Student: The target is a MOSC domain-containing protein from Prosthecobacter: MPVLEAIYIAPARGQPMQRVERVVAMAGQGLVGDRYAAGLGYYSGRYDCEVTLIEAEVLESVAGEDHLPVLEGQHRRNLVTRGLDLRSLQGQRLKIGEVLLEYHRPRPPCDYLQRITQPGMTKALGRGAGIGMRVICGGLLREGMVINVEETASFTRWLP

The starting minibinder is: MKEKLIKIYEEAEKELEEWKKKLEQAVEKFKKAAKEFNELANKDPDDEEKEKLIDALAIILASYNQYKYIKKRIEQLEELLKEIKEELKKQ

A model of the two together, with the target as the first chain:
């Protein structure tokens, strides 16, 4: 069963990611207390109002094979999953308790990540650097929750 | 063309009903969490009860936001249905 293994938030850009045992997800916004949750849903930027995900398996590979420090939030993604192929989720939703996340886009690593960690981080993560999702239904997220994959409704692509 | 639009219309109607149900559920979650918050806040809560009080507050906020978000989605879906109906009249 796929599970939510860890939750990380950062209150602002440039602040360290902090592991939390639980967090509130807000429909149309993101995770309360996180830098991408840009207020009460009135923000219209492309990268705002997003929740980011990365596979624990990718982080373990990078830590073990590339000897890079990524196991304590250096990856700067919100949700660490286990047992789930994030790259296969285009056109799908994740249900985690009452929370419903919808696939938004791939999240390649960026120069900012490399500048605040170390050389080689961008290449080590590669296509495994995660995805961005939108919160469709909010609620409480906790570490250890089971993740269920669901299909997106057929005409969702015609809605903003 | 006409058959395709009719199928899209029917799918959109089904989705609209699902969103209306989610709207009702958000209202009920708000009421339940608000009631729990009030009950816990009106006594001297222990550490475990303080955790529940914080969770109730979080759910109140999330369900209010959910309500606003769903109302927007319903409006968009109703607009889509109107556009499809107008297009069907042209054919």
């Amino acid at each position: 069963m796929p599970v939510l293994e860890a939750i990380y938030i950062a209150p602002a850009r440039g602040q360290p990611m902090q592991r939390v045992e639980r967090v509130v997800a807000m429909a149309g916004q993101g995770l309360v207390g996180d830098r991408y949750a840009a207020g009460l849903g009135y923000y219209s930027g492309r990268y705002d109002c997003e929740v980011t995900l990365i596979e624990a398996e990718v982080l373990e590979s990078v830590a073990g094979e590339d000897h890079l420090p990524v196991l304590e939030g250096q990856h700067r993604r919100n949700l660490v999953t286990r047992g789930l192929d994030l790259r296969s989720l285009q056109g799908q939703r994740l249900k985690i308790g009452e929370v419903l996340l919808e696939y938004h886009r791939p999240r390649p690593p960026c120069d900012y990540l490399q500048r605040i960690t170390q050389p080689g981080m961008t290449k080590a993560l590669g296509r495994g650097a995660g995805i961005g999702m939108r919160v469709i239904c909010g609620g409480l997220l906790r570490e250890g929750m089971v993740i269920n994959v669901e299909e997106t409704a057929s005409f969702t692509r015609w809605l903003p | 063309m006409k058959e395709k639009l009719i199928k899209i219309y029917e799918e959109a109607e089904k989705e609209l009903e699902e969103w209306k149900k989610k709207l009702e559920q958000a209202v009920e979650k708000f009421k339940k969490a608000a009631k729990e918050f009030n009950e816990l806040a009106n006594k001297d809560p222990d550490d475990e009860e303080k955790e529940k009080l914080i969770d109730a507050l979080a759910i109140i906020l999330a369900s209010y936001n959910q309500y606003k978000y769903i109302k927007k989605r319903i409006e968009q879906l109703e607009e889509l249905l109107k556009e499809i109906k107008e297009e069907l009249k042209k054919q």

All structures and outcomes here are computed, not measured.

Would you expect K29S, in the binder's first helix, to destabilise the complex?

Tutor: Lys29 has no reliable contacts, since the starting design cannot be placed confidently on the target. Yes, the complex is likely destabilised. The variant's placement is also uncertain, so contacts offer no explanation.

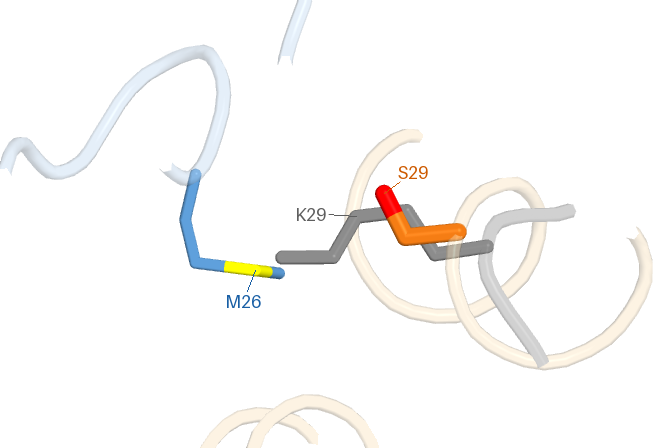
K29S near target Met26, with old side chains gray, new ones orange and target residues blue. Throughout, dashed lines are the polar contacts of just the one model drawn; the text counts only contacts that most of the models share.

Student: Does E11F with L61I, one in each helix, favour or disfavour binding?

Tutor: Neither original residue has a known partner. The pair is predicted to disfavour binding, and still gives no trustworthy pose.

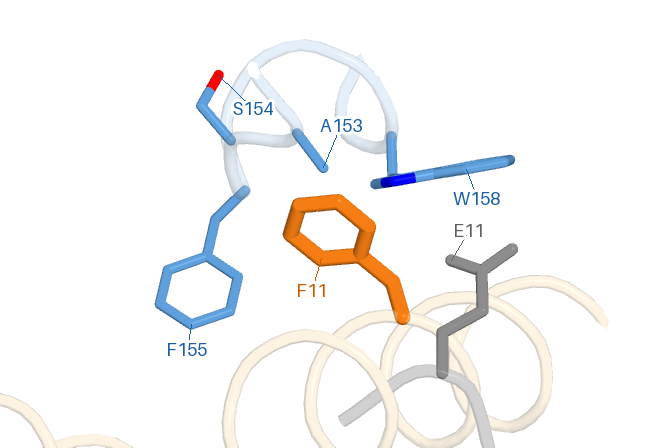
E11F near target Ala153, Ser154, Phe155 and Trp158.

Student: How do E11D, A12S and D55P affect binding strength?

Tutor: The original contacts are again unknown. Predicted strength decreases, with no dependable pose. Proline could disrupt the second helix, but its effect isn't isolated.

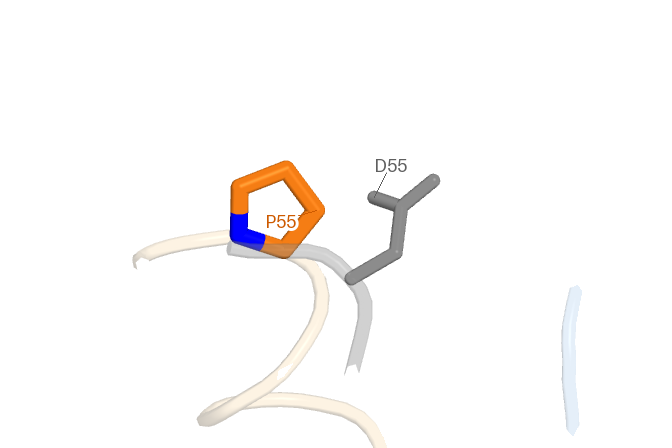
D55P, with no target residue close enough to draw.

Student: Would E15N with N65H destabilise the complex?

Tutor: Neither Glu15 in the first helix nor Asn65 in the second has established contacts. Yes, it likely would, though the pose is too uncertain to say why.

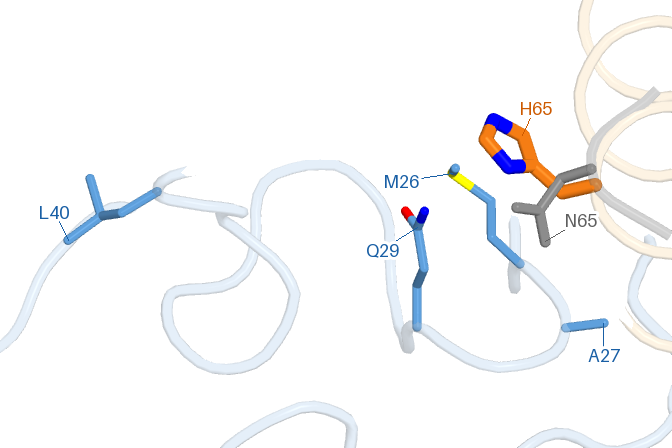
N65H near target Met26, Ala27, Gln29 and Leu40.

Student: Do D55V, A58F and L61S favour binding?

Tutor: These second-helix positions have no assigned partners. The variant is predicted to disfavour binding and remains unplaced, so the starting design stays the template.

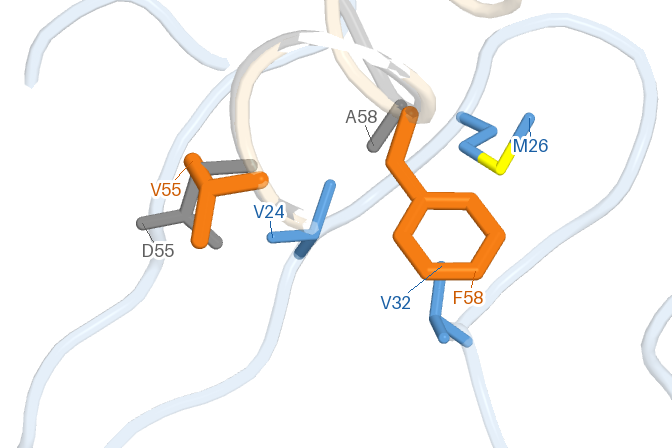
D55V and A58F near target Val24, Met26 and Val32.

Student: What do I59L, Q66N and Q76E do to binding strength?

Tutor: All three lie in the second helix, without known contacts. Predicted strength increases, and this becomes the template. A credible pose appears: Leu59 rests against target Val24, Gly139 and Leu140, and Glu76 against Pro160. Asn66 meets target Cys137 and Gly138, hydrogen bonding to the latter's backbone. A short amide plausibly suits that exposed backbone, but no single mutation can take the credit.

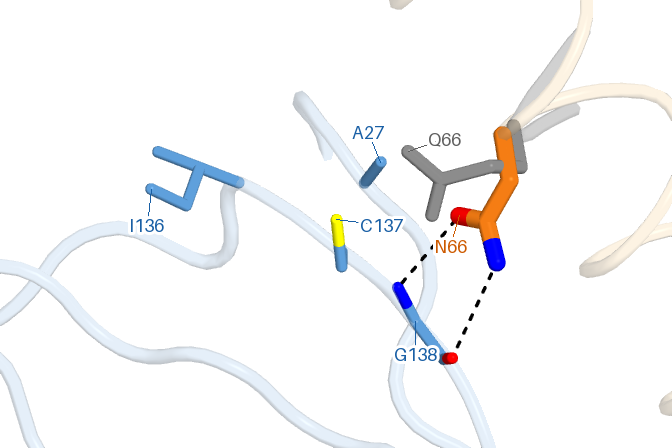
Q66N near target Ala27, Ile136, Cys137 and Gly138.

Student: Would you expect K29F with A62Q to destabilise the complex?

Tutor: Lys29 lies against target Glu98, while Ala62 grazes Val24, Ala25, Met26 and Gly139. Yes, the complex is likely much less stable, and no reliable pose survives. Removing a positive charge near Glu98 or burying a polar amide in a nonpolar patch could be responsible.

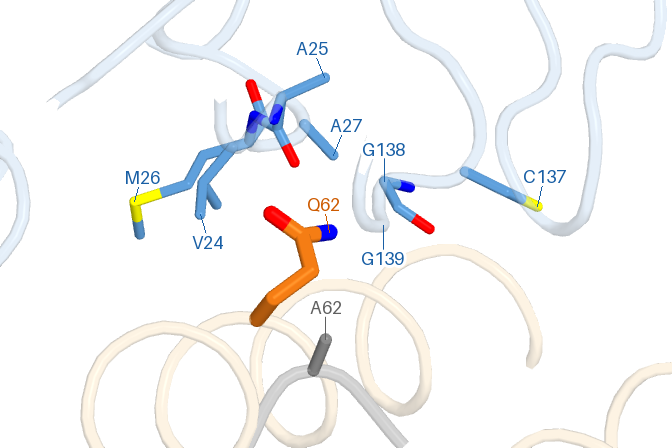
A62Q near target Val24, Ala25, Met26, Gly138 and Gly139.

Student: Does E15Q favour or disfavour binding?

Tutor: Glu15 forms a salt bridge with target Arg93 and touches Phe155. The mutation is predicted to disfavour binding. Gln15 keeps the Phe155 contact but loses the bridge, and binder Leu59 loses target Leu140. Glutamine is similar in size, so the missing charge is the likely cause.

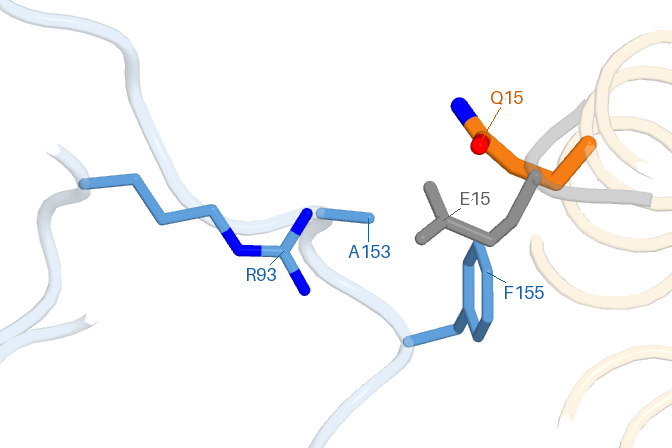
E15Q near target Arg93, Ala153 and Phe155.

Student: What is the impact of E76A with L77F?

Tutor: Glu76 contacts target Pro160, and Leu77 contacts Phe155. Predicted binding strength is about the same, so the template stays. Phe77 reaches target Leu159 as well as Phe155, Ala76 only brushes Leu159 and Pro160, and binder Leu59 again loses Leu140. Gains and losses may cancel.

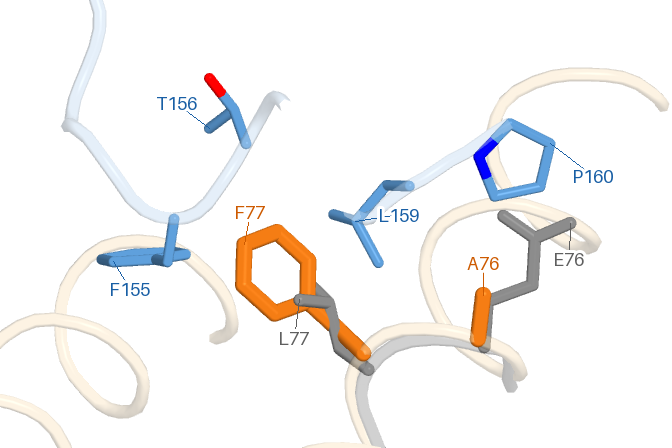
L77F and E76A near target Phe155, Thr156, Leu159 and Pro160.

Student: Would A58L with Y69K destabilise the complex?

Tutor: Ala58 touches target Val24, and Tyr69 lies against Ala27 and Gly28. No, the complex is likely stabilised, and both mutations join the template. Leu58 reaches target Val24 and Val32, while Lys69 keeps only Ala27. Binder Ala62 settles against Met26, though Leu59 loses Leu140. Leucine may fill the hydrophobic patch better, but the two mutations aren't separated.

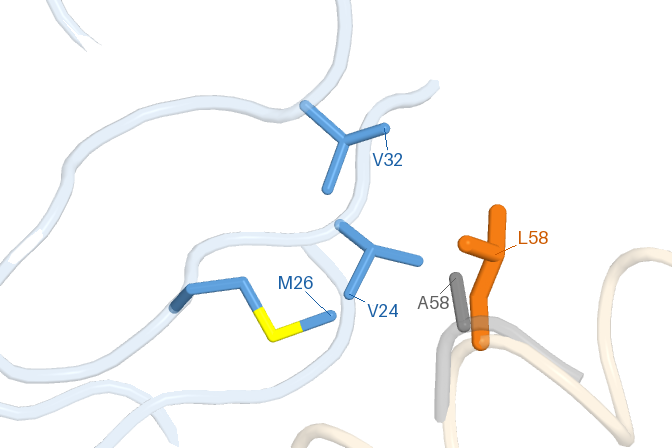
A58L near target Val24, Met26 and Val32.

Student: Does W19V, in the first helix, favour binding?

Tutor: Trp19 leans on target Ile136 and Cys137. The mutation is predicted to disfavour binding strongly. Val19 makes no lasting contact and the pose shifts. Binder Leu59 regains Leu140, but Glu15 loses its Arg93 bridge and Leu77 leaves Phe155. Valine is probably too short to replace the indole ring as an anchor.

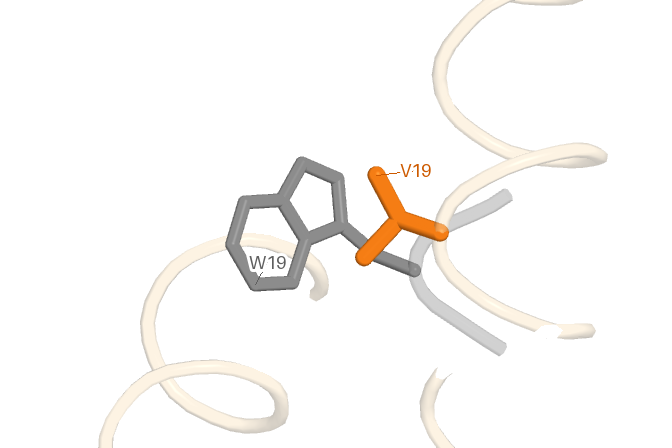
W19V, with no target residue close enough to draw.

Student: How does E76A alone affect binding strength?

Tutor: Glu76 sits against target Pro160. Predicted strength increases greatly, giving a new template. Ala76 keeps that contact. Binder Lys22 now meets target Leu100, Lys69 meets Ile136, and Arg73 forms a salt bridge with Glu102, although Asn65 loses a hydrogen bond to Ala27's backbone.

Pro160 ends the modelled target chain, so removing a negative charge near its terminal carboxylate may let the helix settle. The earlier variant with E76A also carried L77F and used another template; either difference could have masked the benefit.

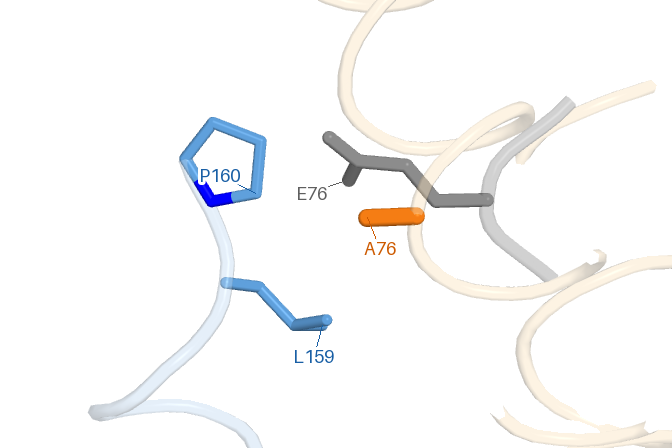
E76A near target Leu159 and Pro160.

Student: Would you expect K29L with L77T to destabilise the complex?

Tutor: Lys29 forms a salt bridge with target Glu98, and Leu77 nestles against Phe155 and Leu159. Yes, the complex is likely destabilised substantially. The binder adopts a different pose, with Leu29 on target Met26 and Gly138, and Thr77 without a steady partner. Losing the charge pair, the hydrophobic packing or both could explain it.

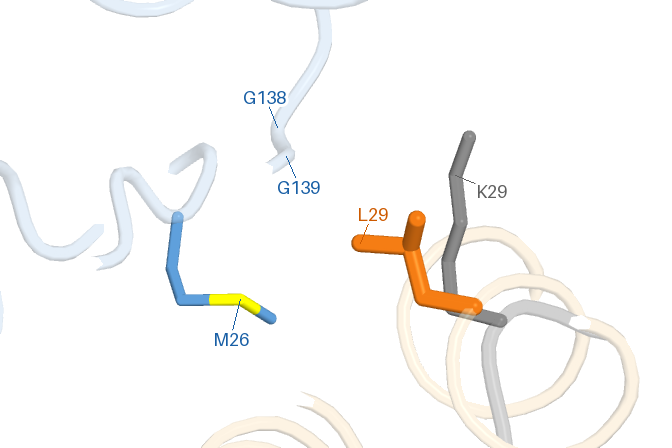
K29L near target Met26, Gly138 and Gly139.

Student: Does A62I favour or disfavour binding?

Tutor: Ala62 rests on target Met26. The mutation is predicted to do neither, and isn't kept. Ile62 adds target Val24, Gly138 and Gly139, and binder Asn65 hydrogen bonds to Gln29. However, the binder loses contacts from Lys29 to Glu98 and Leu58 to Met26, plus the bridge from Asp55 to Arg22. The extra bulk seems to trade some contacts for others.

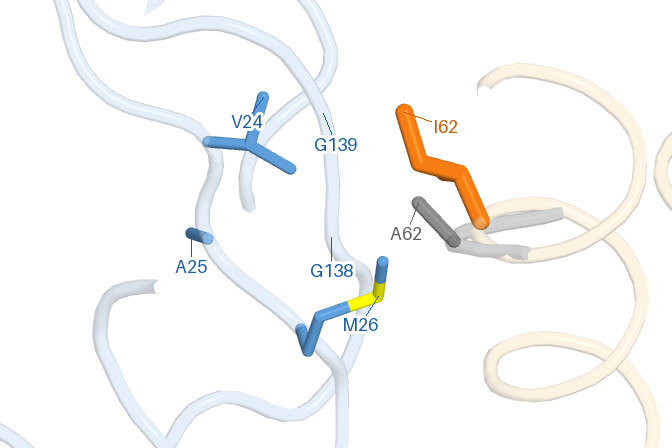
A62I near target Val24, Ala25, Met26, Gly138 and Gly139.

Student: What is the impact of W19S, N65I and L77T?

Tutor: Trp19 contacts target Ile136, Asn65 skims Met26, Ala27 and Gln29, and Leu77 contacts Phe155 and Leu159. Predicted binding strength falls sharply, leaving no credible pose. Two hydrophobic contact residues become small and polar, a plausible cause, though the individual effects are unknown.

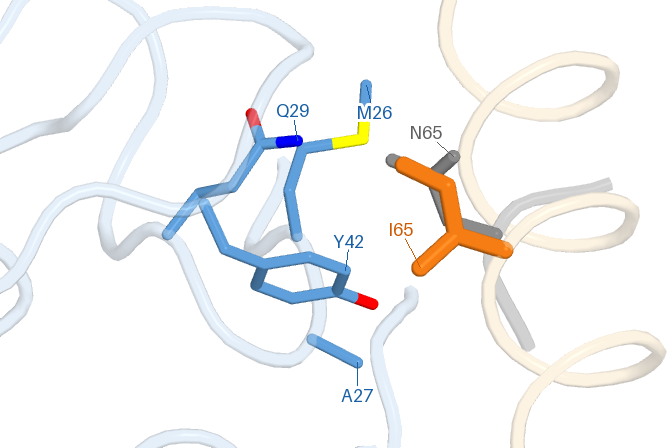
N65I near target Met26, Ala27, Gln29 and Tyr42.

Student: Which design is best overall?

Tutor: The template carrying A58L, I59L, Q66N, Y69K and Q76A, the last by way of glutamate. It has a confidently modelled interface and is predicted to bind far better than the start: MKEKLIKIYEEAEKELEEWKKKLEQAVEKFKKAAKEFNELANKDPDDEEKEKLIDALLLILASYNNYKKIKKRIEALEELLKEIKEELKKQ

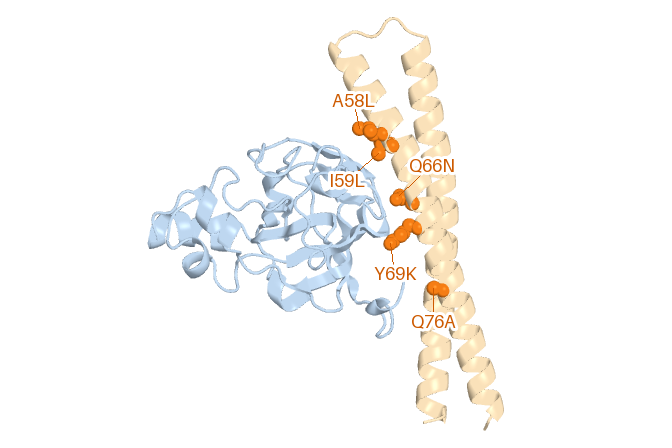
The final complex, with the target pale blue, the binder pale orange and side chains that differ from the start as orange spheres.

Student: What does this target want from a binder?

Tutor: The predictions favour hydrophobic cover for three target patches. Binder Leu58, Leu59, Leu61 and Ala62 cover the area around Val24 and Met26. Trp19 supplies a large ring against Ile136. Ile8, Leu77 and Leu80 gather around Phe155. The clearest single-mutation evidence supports tryptophan at 19 and small, uncharged alanine at 76, beside target Pro160.

Polar contacts complete the modelled interface: binder Asn66 with the Gly138 backbone, Lys29 with Glu98, Arg73 with Glu102, and Glu51 and Asp55 with Arg22. Glutamate is also favoured over glutamine at 15, although its Arg93 bridge is absent from the final model.

The predictions argue against shrinking Trp19 or putting glutamate at 76. Less certainly, since the evidence mostly involves combined mutations, they argue against replacing Lys29 or placing glutamine at 62 or threonine at 77. Extra hydrophobic bulk at 62 brings no predicted gain.